Interviewer: The target is a transglycosylase SLT domain-containing protein from Bacillaceae: MVYELLKTETGGTFDPESVGPKTQYGQAYGLAQFMKNTAPWIADMAELPYTDELLYDPLYSIELSVHYLNFLYSQYKDWDYALTAYHRGMGGLETYITRNGHAMSEYATTIQERATEFDGIAFVD

The starting minibinder is: MKNLENLSYKELVRYFIELLGRRVDADIKKNGGKFSEKELRRILRRFRREFDKAVAEHRRRNQ

Folding the sequences together gives this model.
Amino acid sequence: MVYELLKTETGGTFDPESVGPKTQYGQAYGLAQFMKNTAPWIADMAELPYTDELLYDPLYSIELSVHYLNFLYSQYKDWDYALTAYHRGMGGLETYITRNGHAMSEYATTIQERATEFDGIAFVD
Amino acid sequence: MKNLENLSYKELVRYFIELLGRRVDADIKKNGGKFSEKELRRILRRFRREFDKAVAEHRRRNQ
């Protein structure tokens, strides 16, 4: 799931210096595509240091994304909700549900489908 | 561990991202769809150490 999320966020490049398009809500930064207005709060909750430059560190980005997913799942108890909120924000999730009657965005369903395809793969150490 | 000597820096980063992401996913599956925050911090500390070591060795080979 985490692997497939990062693949989706970077378009398969896994570029830790990736910067998303400019929107009315700002830009997404780094491997995990965090917004600078969201990431400091997540870092504080996770008891991690924060600077804007850390969003370009690949291991920091993974750590922050996992903490955020854990928080989102703890709120909703459902991966469709959590992943859709990761993509659109928690406010964007509410809007999505209002408009569509469910939280099963293409982002959330695609990531979960691809992650299921890799369930039988174990890391050999 | 796979042979890391022939990887470019970008390939090394991608290898560690894949390895860490799959390790975390396996841990979530084992714990019934939940994170243990203690286990997550433990996994990340180990991977950060291994990643920093691999990057330092890669730099040494390319001087």
């Amino acid at each position: 799931m985490v692997y497939e999320l990062l693949k989706t966020e970077t378009g398969g490049t896994f570029d830790p210096e990736s910067v998303g398009p400019k929107t009315q809500y700002g830009q997404a930064y780094g491997l995990a595509q965090f917004m600078k207005n969201t990431a400091p709060w997540i870092a504080d909750m996770a008891e991690l240091p924060y600077t804007d430059e850390l969003l370009y560190d690949p291991l920091y980005s993974i750590e922050l994304s996992v903490h955020y997913l854990n928080f989102l799942y703890s709120q909703y108890k459902d991966w469709d909700y959590a992943l859709t909120a990761y993509h659109r924000g928690m406010g964007g999730l509410e809007t999505y549900i209002t408009r569509n009657g469910h939280a099963m965005s293409e982002y959330a369903t695609t990531i979960q489908e691809r992650a299921t395809e890799f369930d039988g793969i174990a890391f050999v150490d | 561990m796979k042979n890391l000597e022939n990887l470019s820096y970008k390939e090394l980063v991608r290898y560690f991202i894949e390895l860490l992401g799959r390790r975390v996913d396996a841990d979530i599956k084992k714990n019934g769809g939940k994170f243990s925050e203690k286990e997550l911090r433990r996994i990340l500390r180990r991977f950060r150490r291994e990643f920093d070591k691999a990057v330092a060795e890669h730099r040494r080979r390319n001087q």

Designer: The structures and binding outcomes here are all predictions, with no measurements behind them.

Interviewer: The first variant combines Leu19Trp, Ile28Val, Lys29Arg and Arg41Tyr. On the target, the original residues respectively touch Phe123, graze Trp79, form a salt bridge with Asp119 and hydrogen-bond to Ala46's backbone. Is it a stronger binder than the start?

Designer: No, it is predicted to be weaker, so the start remains our reference. No reliable bound arrangement emerges, and I can't single out a mutation to blame.

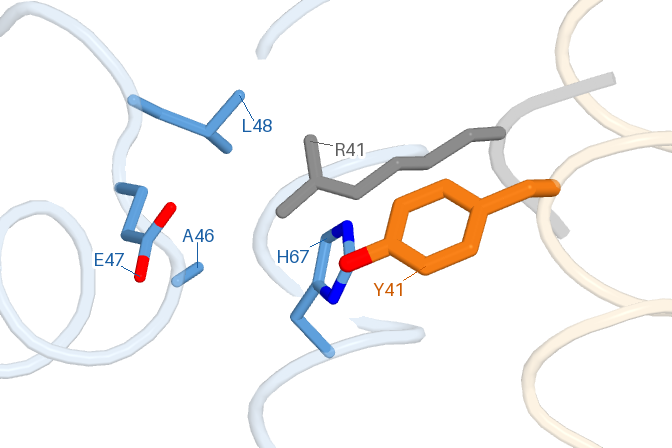
Arg41Tyr near target Ala46 and His67, with the old side chain gray, the new one orange and target residues blue. Here and below, any dashes link polar atoms that lie close in one sampled model; only those that persist from model to model count as bonds in the text.

Interviewer: Next come Glu18Tyr, Phe35Ala, Glu37Ala and Arg46Glu. Binder Glu18 touches target Tyr3, Phe35 meets target Val66, Leu69 and Asn70, Glu37 meets target His67, and Arg46 has no steady partner. Would I regret ordering this?

Designer: Not really; predicted binding is about the same, and the reference stays. Tyr18 adds target Phe118, Phe123 and a hydrogen bond to Ile121's backbone. Ala35 makes only a backbone hydrogen bond to target Asn70, while Ala37 and Glu46 lack lasting contacts. Gains may offset losses.

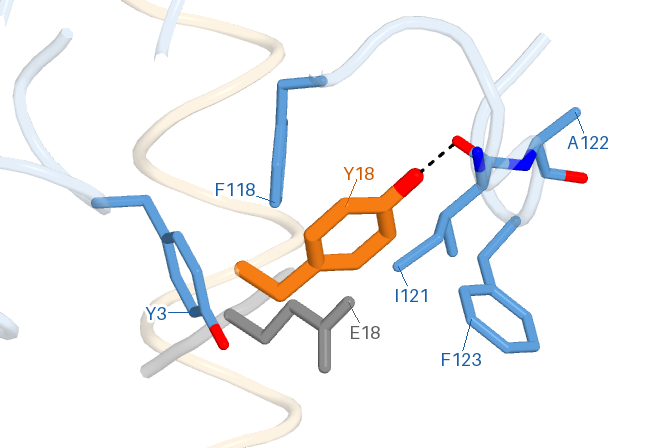
Glu18Tyr with target Tyr3, Phe118, Ile121 and Phe123.

Interviewer: In the binder's first helix, Arg14 rests on target Phe14, and Ile17 on target Phe14, Leu31 and Ile62. Would Arg14Asn with Ile17Trp bind less well?

Designer: Yes, less well in the prediction, with no convincing placement on the target. Tryptophan may be too bulky for that hydrophobic patch, though losing the arginine could also matter.

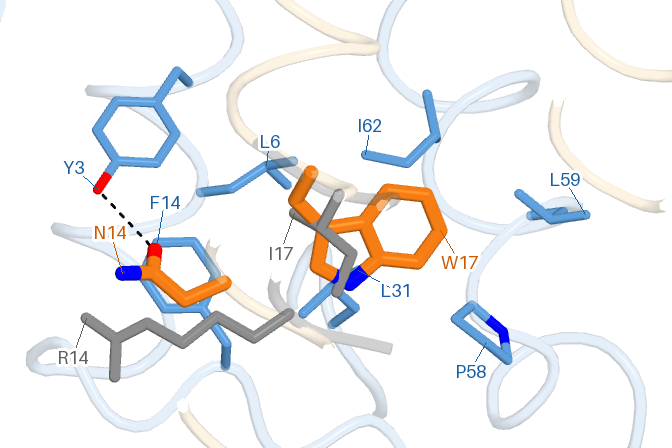
Ile17Trp and Arg14Asn with target Phe14, Leu31 and Ile62.

Interviewer: Binder Asp25 hydrogen-bonds to the backbone of target Met1 and Val2, while Lys29 pairs with target Asp119. Do Asp25Glu and Lys29Glu together improve or spoil binding?

Designer: They are expected to spoil it, and the binder's position becomes uncertain. The longer acid at 25 may fit poorly, and Glu29 may repel target Asp119.

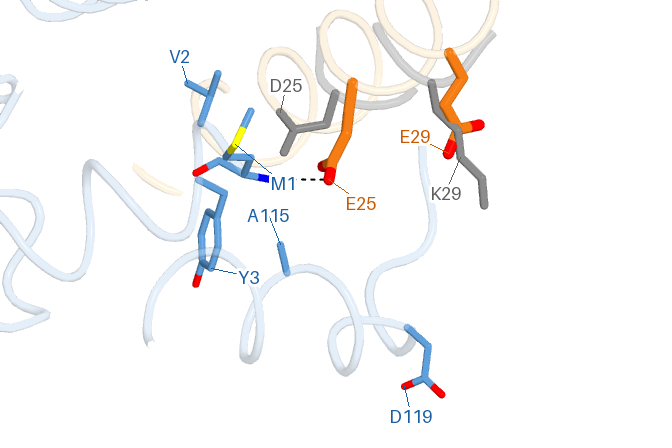
Asp25Glu and Lys29Glu with target Met1, Val2 and Asp119.

Interviewer: Ile28, late in the binder's first helix, only grazes target Trp79. Is Ile28Phe an upgrade or a downgrade?

Designer: A predicted upgrade, and it becomes the reference. Phe28 lies against target Met1 and Trp79, and binder Asp25 gains a hydrogen bond to target Tyr3's backbone. The larger aromatic side chain probably fills space that isoleucine leaves open.

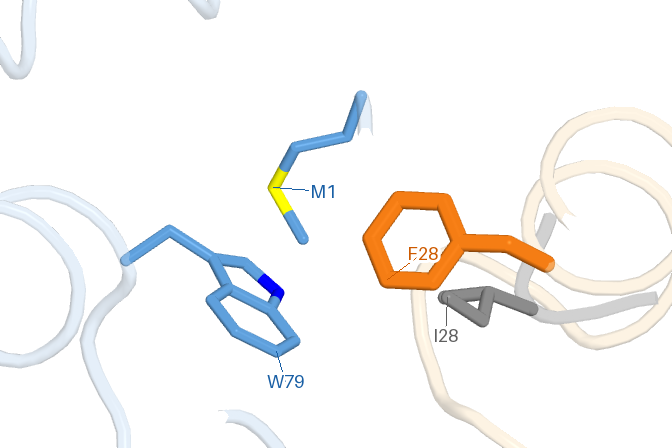
Ile28Phe with target Met1 and Trp79.

Interviewer: Binder Arg22 now hydrogen-bonds to target Tyr3 and touches both it and Phe118, while Lys29 keeps its salt bridge to target Asp119. What do Arg22His and Lys29Ala do to affinity?

Designer: They raise predicted affinity, and both carry forward. His22 rests on target Tyr3, and Ala29 has no stable partner. The contacts don't explain the gain, but that salt bridge appears dispensable.

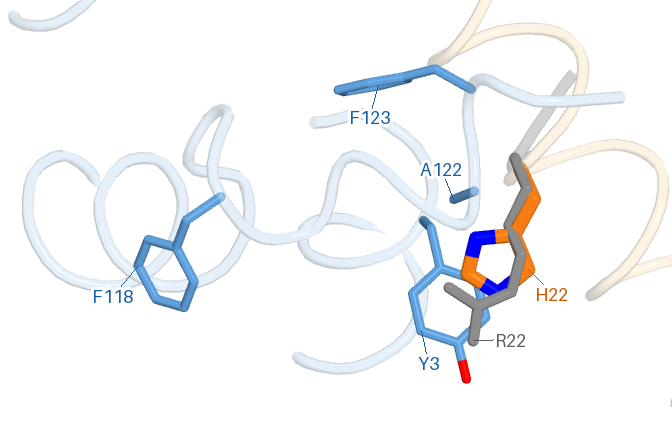
Arg22His with target Tyr3 and Phe118.

Interviewer: Arg48, in the binder's second helix, forms a salt bridge with target Asp57 and leans on Leu59. Does Arg48Val make a stronger binder?

Designer: No, it is modelled as far weaker, without a dependable docked position. Valine is short and uncharged, so losing arginine's reach and charge pairing is a likely cause.

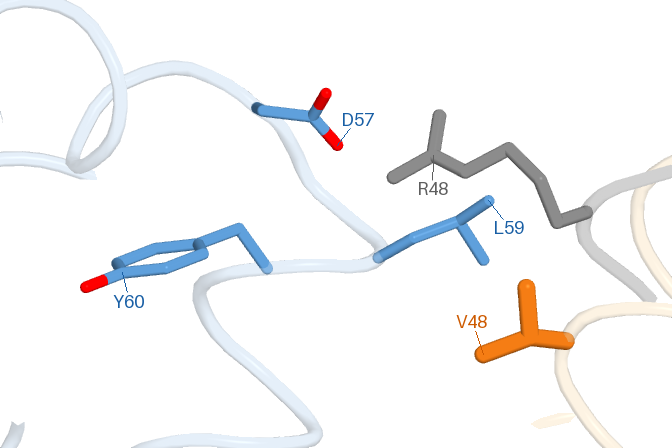
Arg48Val with target Asp57 and Leu59.

Interviewer: Binder Ala26 just brushes target Ala122 and Phe123. Is Ala26Lys something I'd regret ordering?

Designer: Probably; computed binding gets worse. Lys26 finds no steady partner, and binder Arg14 loses a hydrogen bond to target Gly12's backbone. The local contacts offer no clear explanation.

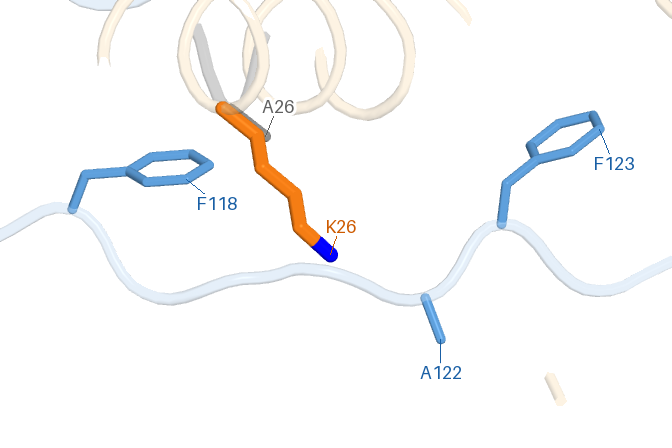
Ala26Lys with target Phe118, Ala122 and Phe123.

Interviewer: Gly21, within the binder's first helix, scarcely reaches target Tyr3. Would Gly21Ala bind less well than the reference?

Designer: No, it is predicted to bind far better and becomes the reference. Ala21 settles against target Tyr3, and binder Arg14 gains a hydrogen bond to target Thr13's backbone. The added methyl probably fills a small gap, and alanine also favors a helix more than glycine does.

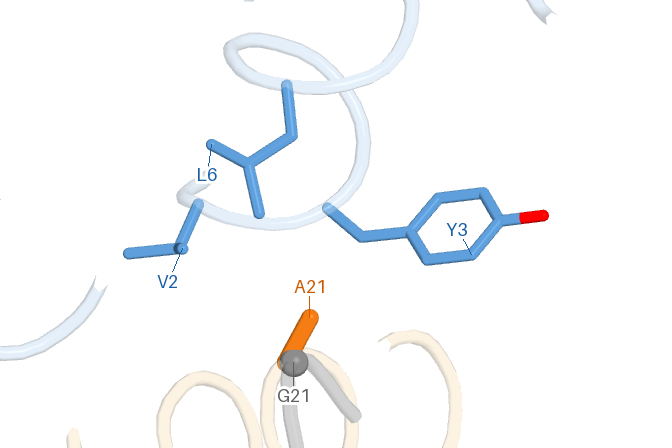
Gly21Ala with target Val2, Tyr3 and Leu6.

Interviewer: Now take Glu18Val, His22Gly, Phe35Trp and Arg48Phe. Binder Glu18 and His22 touch target Tyr3, with His22 also reaching Phe118 and Ile121. Loop residue Phe35 contacts target Met1, Val2, Val66, Leu69, Asn70 and Trp79, and Arg48 holds target Asp57 and Leu59. Does this set improve or spoil binding?

Designer: It spoils predicted binding badly. Val18 adds target Phe123, but Gly22 only skims target Phe118, Trp35 loses target Met1 and Trp79, and Phe48 keeps target Leu59 without the salt bridge. That missing bridge echoes Arg48Val, though its share isn't isolated here.

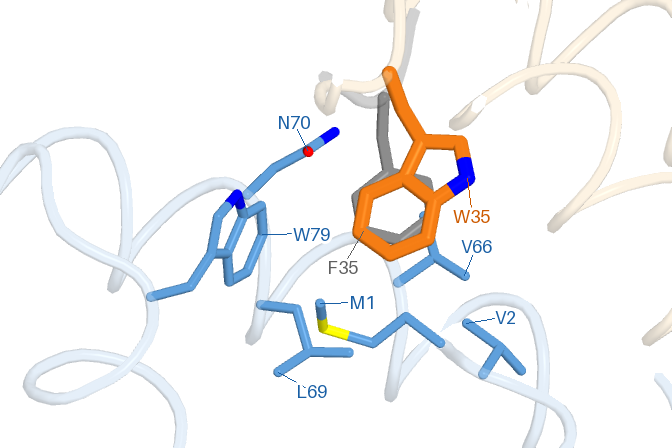
Phe35Trp with target Met1, Val66, Asn70 and Trp79.

Interviewer: Consider Glu18Arg, Leu20Ile, Asp25Glu and Phe35Tyr. Binder Glu18 and Phe35 start with those same contacts, Leu20 touches target Leu59 and Ile62, and Asp25 bonds to the backbone of target Met1, Val2 and Tyr3. Upgrade or downgrade?

Designer: A downgrade, as modelled. Arg18 gains a hydrogen bond to target Tyr3, and Ile20 keeps leucine's partners. Glu25 loses the bond to target Tyr3, while Tyr35 bonds to the backbone of target Met1 and Val2 but loses Leu69. A disturbed fit around the target's N-terminus may outweigh the additions.

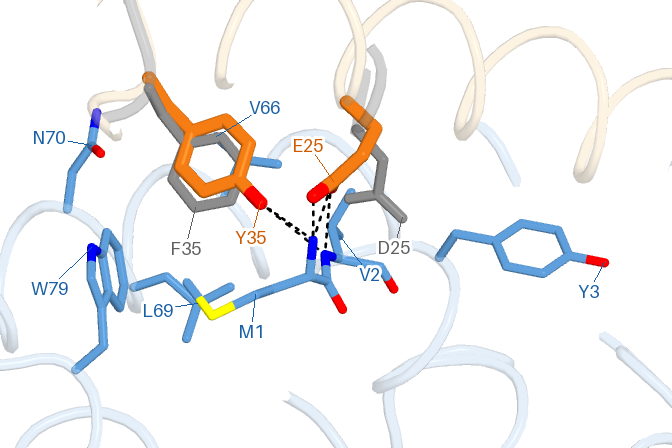
Phe35Tyr and Asp25Glu with target Met1, Val2, Tyr3 and Val66.

Interviewer: With binder Asp25 holding that N-terminal backbone and Phe28 against target Met1 and Trp79, what do Asp25Met and Phe28Leu do to affinity?

Designer: They sharply reduce predicted affinity, leaving no trustworthy bound structure. Methionine can't reproduce the carboxylate's hydrogen bonds, and leucine lacks the ring's broad face, so both may contribute.

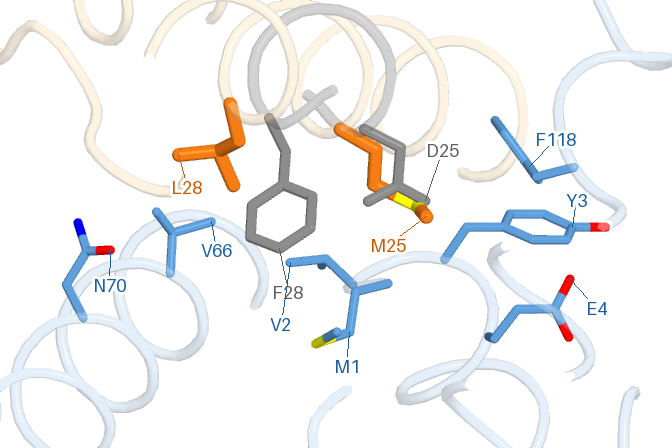
Asp25Met and Phe28Leu with target Met1, Val2 and Tyr3.

Interviewer: Binder Ala26 lightly touches target Phe118, and Phe47 grazes target Leu59. Is Ala26Tyr with Phe47Val a stronger binder?

Designer: No, it is computed to be about equivalent, so the reference stays. Tyr26 merely brushes target Val124, and Val47 target Leu59. Both positions seem peripheral to the interface.

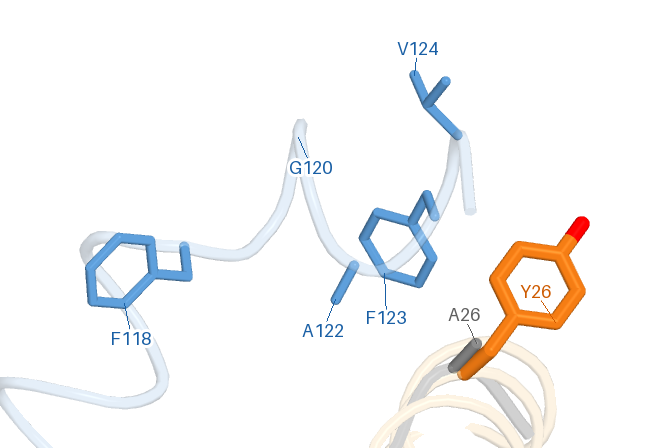
Ala26Tyr with target Phe118 and Val124.

Interviewer: What about Asp25Glu alone, where the binder's aspartate bonds to the backbone of target Met1, Val2 and Tyr3? Would I regret that order?

Designer: Probably; predicted binding gets far worse. Glu25 loses those hydrogen bonds and hardly reaches target Met1 and Val2. The charge is unchanged, which suggests that the extra methylene puts the carboxylate out of position.

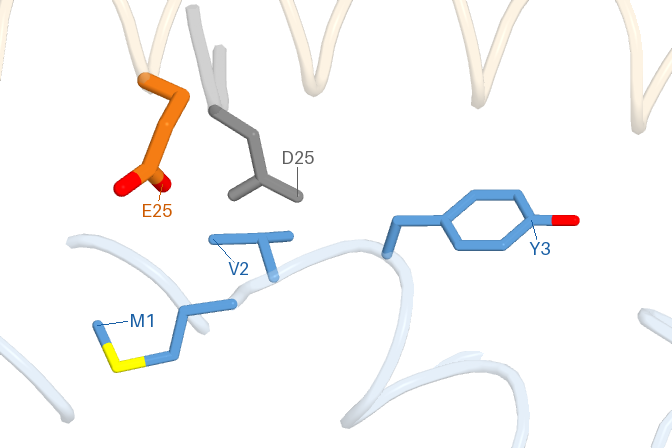
Asp25Glu with target Met1, Val2 and Tyr3.

Interviewer: Leu20Ala, Val24Leu, Leu44Met and Phe51Tyr span both binder helices. Leu20 contacts target Leu59 and Ile62, Val24 skims target Val2 and Val66, Leu44 meets target Leu59 and Glu63, and Phe51 covers target Pro58 and Leu59. Would this variant bind less well?

Designer: No, it is expected to bind better, and all four mutations enter the reference. Ala20 makes only light contact, Met44 adds target Ile62, Leu24 brushes that residue too, and Tyr51 keeps phenylalanine's partners. Redistributing bulk may suit this hydrophobic surface, but no single mutation can take the credit.

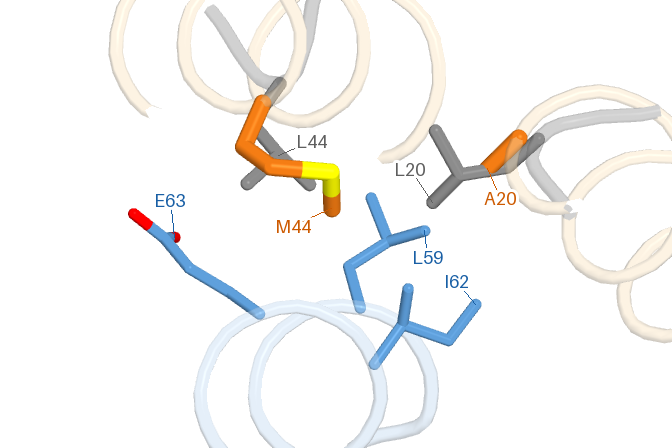
Leu44Met and Leu20Ala with target Leu59, Ile62 and Glu63.

Interviewer: Binder Phe28 and Phe35 share target Met1 and Trp79, Lys34 touches target Tyr73, and Met44 spans target Leu59, Ile62 and Glu63. Do Phe28Trp, Lys34Ile, Phe35Trp and Met44Val improve or spoil binding?

Designer: They spoil it in the prediction. The tryptophans and Ile34 retain the old contacts, with Trp35 adding target Leu69, but Val44 reaches only target Glu63. Lost hydrophobic contact at 44 is a plausible cause, though the larger rings could also contribute.

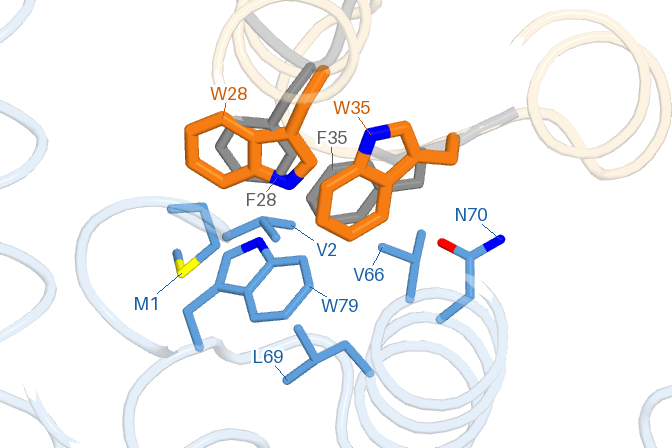
Phe35Trp and Phe28Trp with target Met1, Leu69 and Trp79.

Interviewer: Binder Arg41 bonds to target Ala46's backbone and rests on His67, a helical turn from Met44 and its contacts with target Leu59, Ile62 and Glu63. Is Arg41His with Met44Asn an upgrade or a downgrade?

Designer: A predicted downgrade. His41 has no lasting contact, and Asn44 hydrogen-bonds to target Glu63 but gives up Leu59 and Ile62. The new polar contact apparently can't replace what the longer side chains provide.

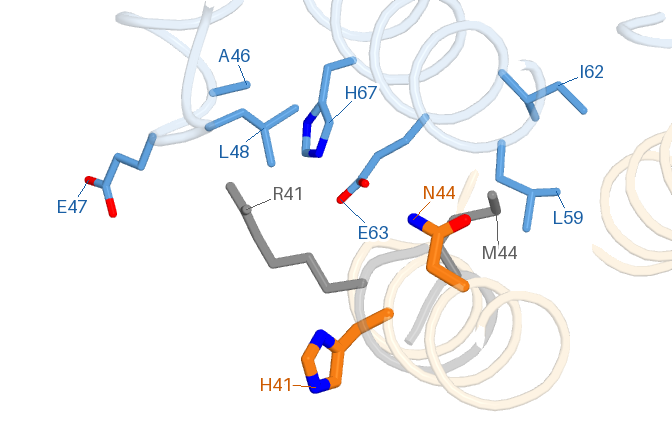
Met44Asn and Arg41His with target Ala46, Leu59, Glu63 and His67.

Interviewer: Binder Glu18 lies against target Tyr3. What does Glu18Val alone do to affinity?

Designer: It leaves predicted affinity about the same, and the reference stands. Val18 also touches target Tyr3, so that contact seems not to need a charge.

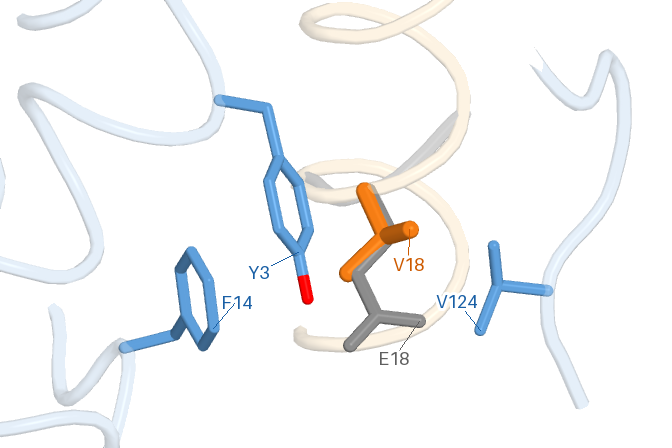
Glu18Val with target Tyr3, Phe14 and Val124.

Interviewer: Which design comes out best overall?

Designer: The one carrying Leu20Ala, Gly21Ala, Arg22His, Val24Leu, Ile28Phe, Lys29Ala, Leu44Met and Phe51Tyr, predicted to bind far better than the start: MKNLENLSYKELVRYFIELAAHRLDADFAKNGGKFSEKELRRIMRRFRREYDKAVAEHRRRNQ

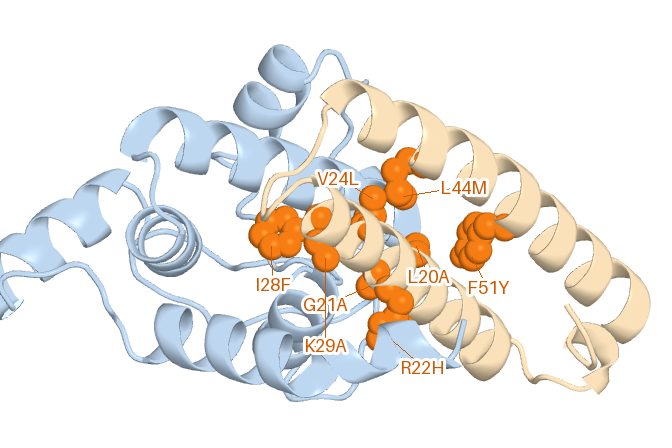
The final complex, with the target pale blue, the binder pale orange and side chains that differ from the start as orange spheres.

Interviewer: So what does this target want from a binder?

Designer: The predictions favor a close fit around the target's N-terminus. That means aspartate at binder position 25 for the backbone of target Met1, Val2 and Tyr3, alanine at 21 against target Val2 and Tyr3, and phenylalanine at 28 against target Met1 and Trp79. Binder Phe35 shares that patch, although its own contribution is never isolated. Earlier in the first helix, Arg14 and Ile17 cover target Phe14.

On the binder's second helix, they favor arginine at 48 to pair with target Asp57. With less certainty, since the mutations come in groups, they favor a long hydrophobic side chain at 44 over target Leu59 and Ile62, and arginine at 41 for target Ala46's backbone.

Binder position 18 looks tolerant, and the salt bridge from 29 appears unnecessary. The predictions argue against lengthening Asp25, replacing Arg48 with a hydrophobic residue, leaving glycine at 21 or putting lysine at 26.